Mutating a nanobody against the enamine deaminase RidA

The target is the enamine deaminase RidA from Mesorhabditis.

Target sequence: MKRVINSSKVPSISAPLSQAIQAGDFIFVSGQVGRESNGDLGKTVERQVELALRHIESILHEVGATMENVVKVSVWLADIKSAPSMNLIYKKFFSNNPPARAAYQVAKLPMDACVEIEAIAHLPKKSKL

Starting nanobody (the binder), numbered sequentially: QVQLVESGGGLAKPGGSLRLSCVATGTVGKMRYMGWYRQAPGKDRELVAEISLTRYTTYADSVKGRFTISRDDAKNAVYLQMSDLKSEDTAVYYCNIEVYRSSRGFGYYDSYWGQGTRVTVSS

Backbone model:
């Protein structure tokens, strides 16, 4: 059974998607572009990375998961030359035992964004509580 | 520890109504999902309805339009309003509550079950 996850702290989008879906112990977070609270893209690639990762964190917090629960990240860049700038911000969110990751350049992103980031998290059940 | 106390079951006639209640007591913490499951004799336990912290609801197809789930976080309670009851709704109804937990910033959850409350629908 799949469970829909929504956070009011993340700008809404009019598209046929959920912010995240939990199926079993795994949470699949939709790709996030770095939008400010008013819906506008962040002005730099660094700001867009920060916003995208903060959105993922907010979505995970709705169900008691944190960035420590993330096991896989995909980073889509409009320009692969931005990868060093992306990594500078990224490492602030994933400091210990970072998740598996793919990063690569794409032809175009929604809203002409510089970056889009998706994540998969594992939220274990602890039976002895 | 968390304990769940269910009430509101009983005998109803077809077309009738019942309201199930489930109250969590103890070291409840923050509840993520609250829901009702049911198990008819000889059948597997199935989800009837669940409600998230943000009031997102999911219903089994067989009860859509007839049952309504709600939650009251101040009372640590979840409710199931059952209307237009049918004989196929006869089952033991179980409350389920999932609770957020964390350890050193790592999230996990626990799940608690009530003892069950019997609902019988017969003419």
């Amino acid at each position: 059974m799949k469970r829909v996850i929504n956070s009011s702290k993340v700008p809404s989008i009019s598209a046929p998607l959920s912010q995240a879906i939990q199926a079993g112990d795994f949470i699949f977070v939709s790709g996030q572009v770095g939008r400010e609270s008013n819906g506008d893209l962040g002005k730099t690639v660094e700001r867009q990375v920060e916003l995208a990762l903060r959105h993922i964190e907010s979505i995970l917090h709705e169900v008691g998961a944190t960035m420590e629960n993330v096991v896989k990240v995909s980073v889509w860049l409009a320009d692969i030359k931005s990868a060093p700038s992306m990594n500078l911000i990224y490492k602030k969110f994933f400091s210990n035992n970072p998740p598996a990751r793919a990063a690569y350049q794409v032809a175009k992103l929604p809203m002409d964004a510089c970056v889009e980031i998706e994540a998969i998290a594992h939220l274990p059940k602890k039976s002895k509580l | 520890q968390v304990q769940l106390v269910e009430s509101g079951g009983g005998l109803a006639k077809p077309g009738g109504s019942l309201r199930l209640s489930c109250v969590a007591t103890g070291t409840v913490g923050k509840m993520r999902y609250m829901g009702w499951y049911r198990q008819a004799p000889g059948k597997d336990r199935e989800l009837v309805a669940e409600i998230s912290l943000t009031r997102y609801t999911t219903y089994a197809d067989s009860v859509k339009g007839r049952f309504t789930i709600s939650r009251d976080d101040a009372k640590n309670a979840v409710y199931l309003q059952m209307s237009d009851l049918k004989s196929e709704d006869t089952a033991v109804y179980y409350c389920n509550i999932e609770v957020y937990r964390s350890s050193r910033g790592f999230g996990y959850y626990d799940s608690y079950w009530g003892q069950g409350t019997r609902v019988t629908v017969s003419s």

All structures and binding effects described here are computed predictions, not laboratory measurements.

Could the binder mutations Y33G, E98I and G107Y boost predicted binding over the starting design, our initial baseline?

Result: No, they likely reduce it sharply. In the baseline, Y33 in CDR1 rests against target R3 and V63, E98 in CDR3 forms a salt bridge with target R3, and the backbone of G107 hydrogen-bonds to target N69. The variant cannot be placed reliably. Removing both a ring and a negative charge from around target R3 is a plausible cause.

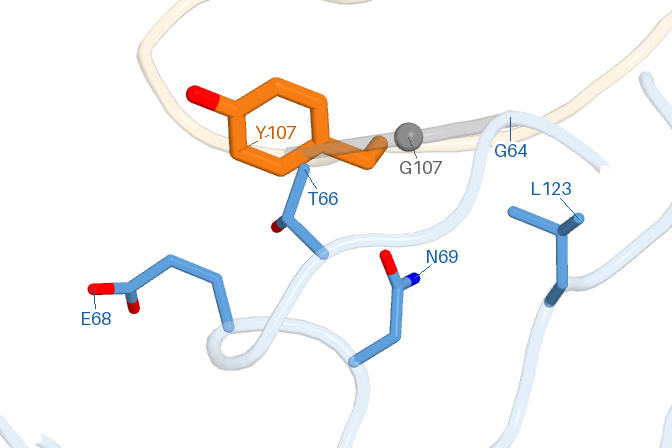
G107Y near target T66, E68 and N69, with the old residue in gray, the new in orange and the target's residues in blue. Here and below, any dashes link polar atoms that lie close in one sampled model; only those that persist from model to model count as bonds in the text.

Is the predicted effect of Y33L, F106L and G107E on affinity positive, negative or null?

Result: Strongly negative. Baseline F106 in CDR3 lies against target E68, N69 and P124. No dependable pose emerges, so we can only infer that leucines replace the flat rings poorly, or that glutamate is unwelcome near the target's acidic E68.

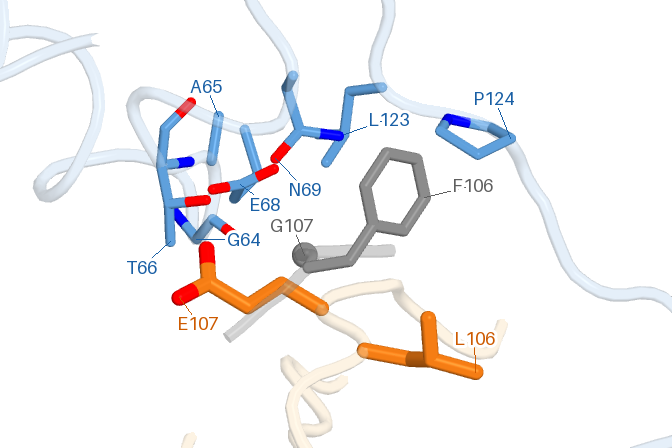
G107E and F106L laid onto the baseline pose, near target E68, N69 and P124.

Relative to the baseline, would Y56I, F106G and Y109F be expected to raise or lower binding?

Result: Lower it, most likely. Baseline Y56 in CDR2 touches target V4. Y109 in CDR3 hydrogen-bonds to target D25, lies along L123 to K125, and pairs its backbone with target P124 and K126. The variant's placement is uncertain, but phenylalanine lacks the hydroxyl that D25 accepts, and glycine leaves position 106 without a side chain.

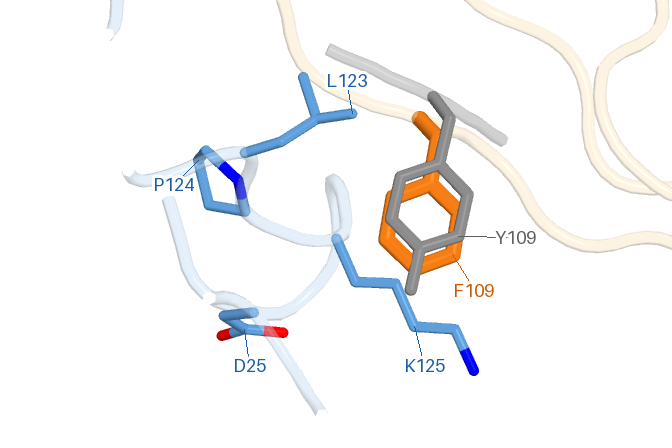
Y109F near target D25, L123, P124 and K125.

Could R32W, G105K and S111V boost predicted binding?

Result: No, they likely weaken it greatly. Baseline R32 in CDR1 hydrogen-bonds to target Q22 and the V63 backbone, though it sits near the like-charged target R3. In CDR3, the G105 backbone bonds to target T66, and S111 only grazes target K125. No trustworthy complex is found; added bulk at 32 or 105 may crowd the interface.

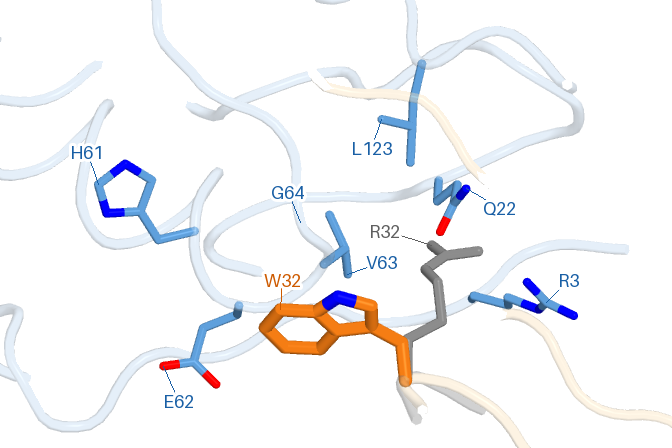
R32W near target R3, Q22 and V63.

Is the computed effect of R32K, G107P and Y112N positive, negative or null?

Result: Negative, by a wide margin. Y112 in CDR3 has no lasting target contact to lose, and lysine keeps the charge at 32. Proline, however, has no backbone NH and restricts the loop, which could disrupt the bond from position 107 to target N69. With the pose unresolved, this remains conjecture.

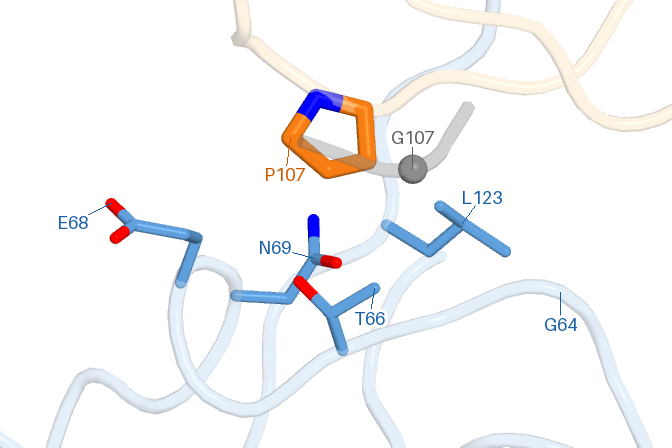
G107P near target G64, T66 and N69.

Would Y56W, G105A, F106D and Y108T be expected to raise or lower binding?

Result: Lower it substantially, most likely. Baseline Y108 in CDR3 covers target P124, K126 and L129. The variant gives up the rings at 106 and 108, which both touch target P124, and introduces an acid where F106 meets target E68. Either could explain why it finds no convincing position.

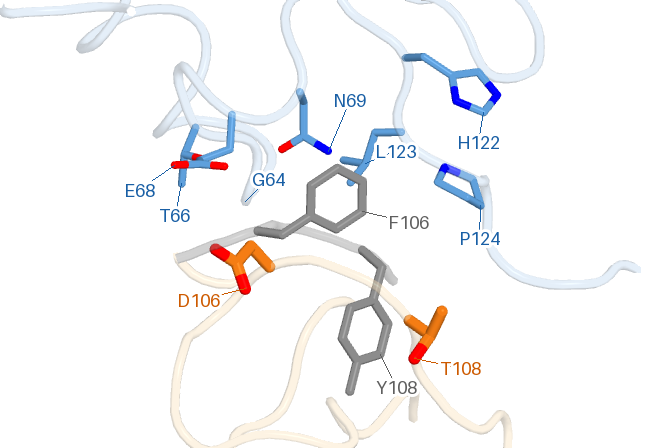
F106D and Y108T near target E68, N69 and P124.

Could R32L, Y33E and Y56S boost predicted affinity?

Result: No, a large drop is likely. Glutamate at 33 might seem a good partner for target R3, but it sacrifices the ring that lies against R3 and V63. Leucine cannot make the side-chain hydrogen bonds of R32, and serine offers target V4 little surface. The variant's contacts cannot be read with confidence.

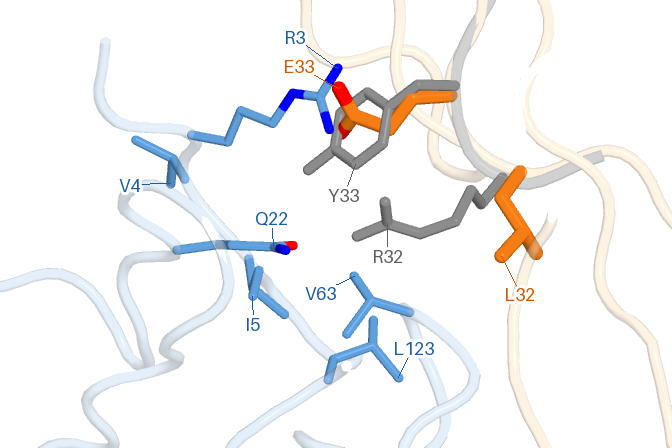
R32L and Y33E laid onto the baseline pose, near target R3, Q22 and V63.

Is the predicted effect of L53S, S102Q and Y109R positive, negative or null?

Result: Positive. R109 keeps the backbone pairing of Y109, turns the hydrogen bond with target D25 into a salt bridge, and adds bonds to the target backbone at G24 and L123. These gains plausibly outweigh its nearness to target R3. S53 in CDR2 now brushes target E62, and Q102 in CDR3 brushes target G64 and T66. Binder R32 also moves away from R3, trading its old hydrogen bonds for the backbone of target H61 and E62. Although no single mutation can take the credit, all three enter the baseline.

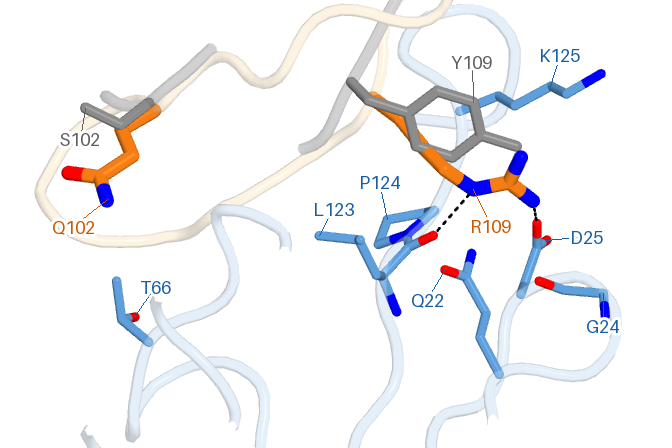
Y109R and S102Q near target G24, D25, T66 and L123.

Relative to this baseline, would Y33D, F106Y and Y108G be expected to raise or lower binding?

Result: Lower it a great deal, most likely. Position 106 keeps a ring, but the rings that rest on target R3 and on target P124, K126 and L129 disappear. That lost surface may be why no reliable pose is obtained. The variant says little about F106Y alone.

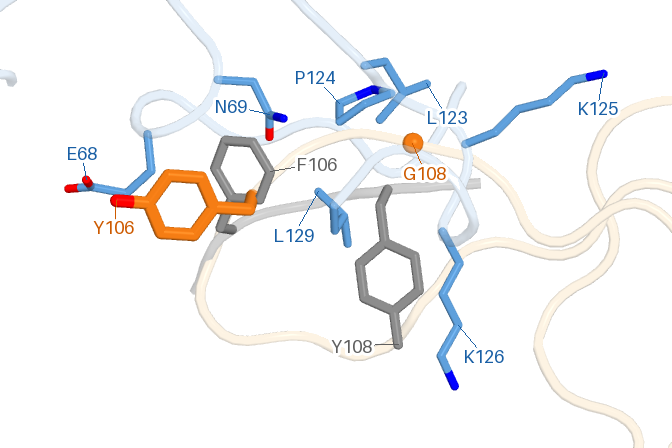
F106Y and Y108G laid onto the baseline pose, near target N69, P124 and K126.

Could E50N, Y100E and G107E boost predicted binding?

Result: No, they likely cut it severely. Baseline E50 in CDR2 forms a salt bridge with target R3, which neutral asparagine cannot do. Y100 in CDR3 lies on target G64, where there is no positive side chain to reward a glutamate. Both are plausible costs, as is replacing G107, but the variant's pose is too uncertain to separate them.

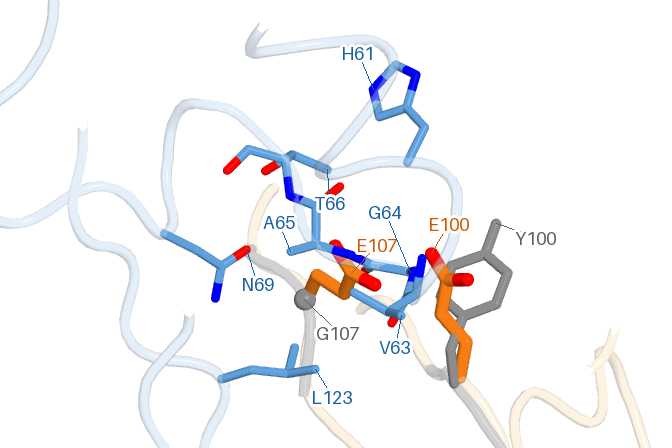
G107E and Y100E laid onto the baseline pose, near target V63, G64 and N69.

Is the modelled effect of Y56F, F106I and R109M positive, negative or null?

Result: Strongly negative. Methionine is long like arginine but cannot form the salt bridge with target D25 or donate bonds to the nearby backbone. Isoleucine removes the ring that meets target E68, N69 and P124, while the change beside target V4 is modest. No credible complex is available to test these explanations.

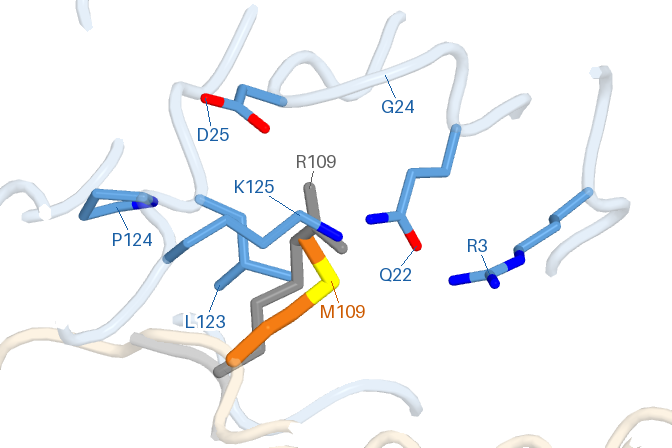
R109M near target G24, D25 and L123.

Would R32V, Y100V, R101Y and F106Y be expected to raise or lower binding?

Result: Raise it greatly, most likely. V32 gives up the arginine's hydrogen bonds but stays against target V63. V100 now touches target V63 and L123 as well as G64, suggesting that compact hydrophobic side chains suit this patch. Y101 in CDR3 rests on target K126, whereas R101 only skimmed target G64. Y106 keeps the phenylalanine's contacts and adds hydrogen bonds to the side chain and backbone of target H122.

Elsewhere, binder K30 takes over the bonds to the backbone of target H61 and E62, Y33 bonds to target Q22, and Y108 loses target L129. The gain belongs to the four mutations together, and all are carried forward.

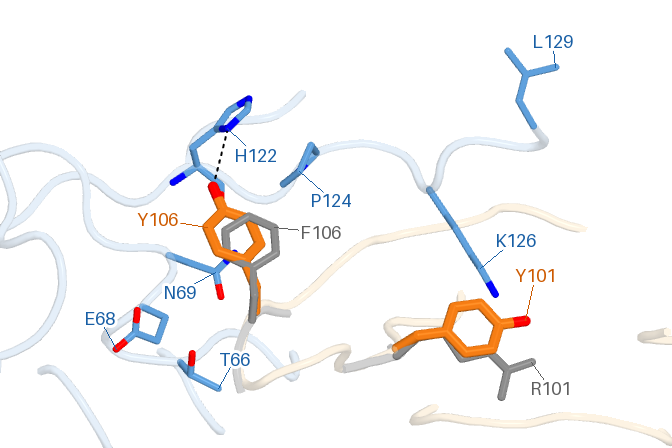
F106Y and R101Y near target N69, H122, P124 and K126.

Could Y33V, Y101V and G105H boost predicted binding?

Result: No, they likely reduce it sharply. V33 still touches target R3 but has no hydroxyl for target Q22. V101 loses target K126, and H105 loses the backbone bond to target T66. Binder K30 and S53 also lose their bonds to the backbone of target E62, so the disturbance appears to spread beyond the mutated sites.

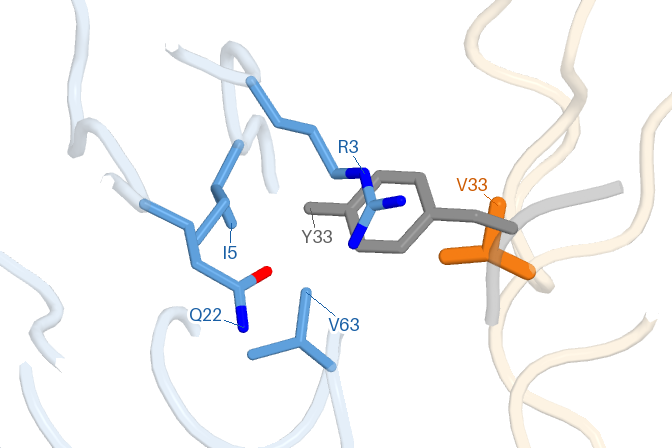
Y33V near target R3, I5, Q22 and V63.

Is the predicted effect of G107N, Y108D and R109Y positive, negative or null?

Result: Negative, and large. N107 keeps the bond to target N69 and adds one to the target G64 backbone, while D108 touches target P124 and K126. Y109 retains the backbone pairing, but exchanges the salt bridge with target D25 for a hydrogen bond and loses the side-chain bond to the L123 backbone. Binder V100 slips off target V63 and L123, and Q102 off target T66. These losses seem to outweigh the gains, which include Y33 touching target V63 and Y106 resting on target H122.

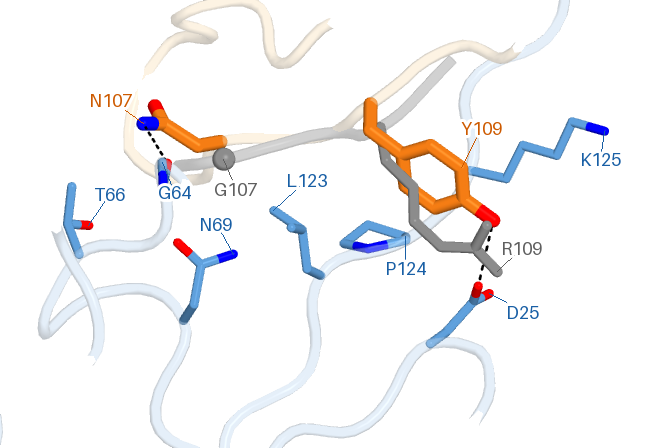
R109Y and G107N near target D25, G64, N69 and L123.

Would M31L, S103R and D110E be expected to raise or lower binding?

Result: Raise it, most likely. Positions 31 in CDR1 and 103 in CDR3 make no persistent target contact before or after, and E110 in CDR3 lies against target K126 as D110 does. Binder K30 even loses its bonds to the backbone of target H61 and E62. The contacts do not explain the improvement, but all three mutations join the baseline.

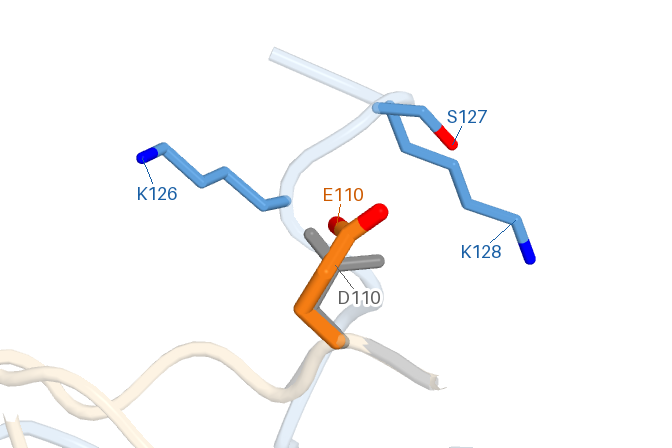
D110E near target K126, S127 and K128.

Could Y56F, G105P and Y106I boost predicted affinity?

Result: No, they likely lower it greatly. F56 still touches target V4. P105, lacking a backbone NH, loses the bond to target T66 and merely grazes target E68. I106 retains only target N69, giving up E68, P124 and the hydrogen bonds to H122. Binder V100 also leaves target V63. The contacts point to CDR3 as the probable source of the loss.

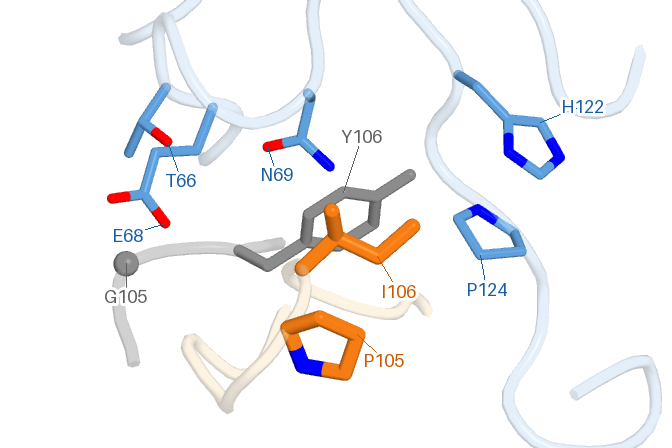
Y106I and G105P near target T66, N69, H122 and P124.

Is the computed effect of V100E, Y108F and R109K positive, negative or null?

Result: Strongly negative. Glutamate puts a charge where V100 meets the target's nonpolar V63 and L123. Phenylalanine keeps a ring for target P124 and K126. Lysine keeps a charge for target D25, but lacks the broad guanidinium group with which arginine also reaches the target backbone. The variant cannot be positioned with confidence, so the blame stays shared.

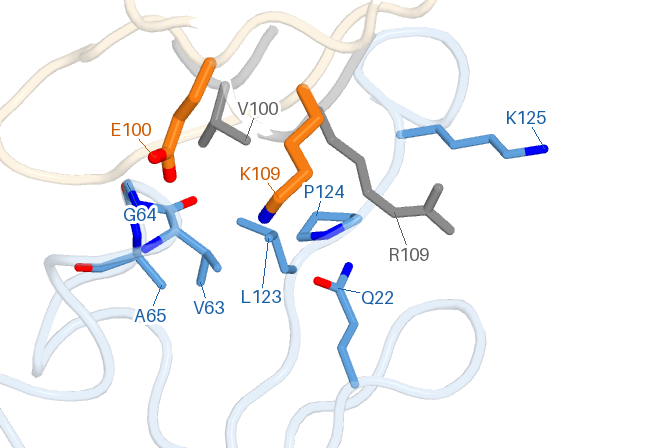
R109K and V100E laid onto the baseline pose, near target V63, G64 and L123.

The best design overall carries M31L, R32V, L53S, Y100V, R101Y, S102Q, S103R, F106Y, Y109R and D110E. It is predicted to bind far better than the starting nanobody, with a confidently modelled interface.

Final sequence: QVQLVESGGGLAKPGGSLRLSCVATGTVGKLVYMGWYRQAPGKDRELVAEISSTRYTTYADSVKGRFTISRDDAKNAVYLQMSDLKSEDTAVYYCNIEVVYQRRGYGYRESYWGQGTRVTVSS

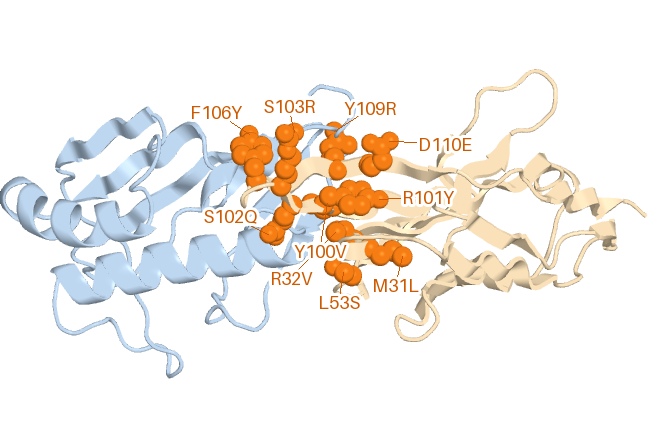
The final complex, with the target in pale blue, the binder in pale orange and the side chains that differ from the start as orange spheres.

What does this target want from a binder? The predictions favor a CDR3 that pairs its backbone with target P124 and K126, with arginine at 109 to engage target D25 and the neighboring backbone. They favor tyrosine at 106, offering a ring to target E68, N69 and P124 and a hydroxyl to H122, and tyrosine at 108 over target P124 and K126. Glycines at 105 and 107 bond through their backbones to target T66 and N69, with Q102 alongside at target G64 and T66.

Around target V63, the predictions favor compact valines at 32 and 100. Target R3 is best met by the acids E50 and E98 and by the ring of Y33, whose hydroxyl reaches target Q22. Binder Y56 covers target V4, and S53 bonds to the backbone of target E62.

The changes to avoid are those found only in variants predicted to bind worse: replacing either CDR3 glycine, removing the ring at 33 or 106, neutralizing E50 or E98, putting glutamate at 100, or giving up arginine at 109. Since every variant combines several mutations, these preferences are inferences, and a mutation in a failing combination may still help in another, as F106Y appears to.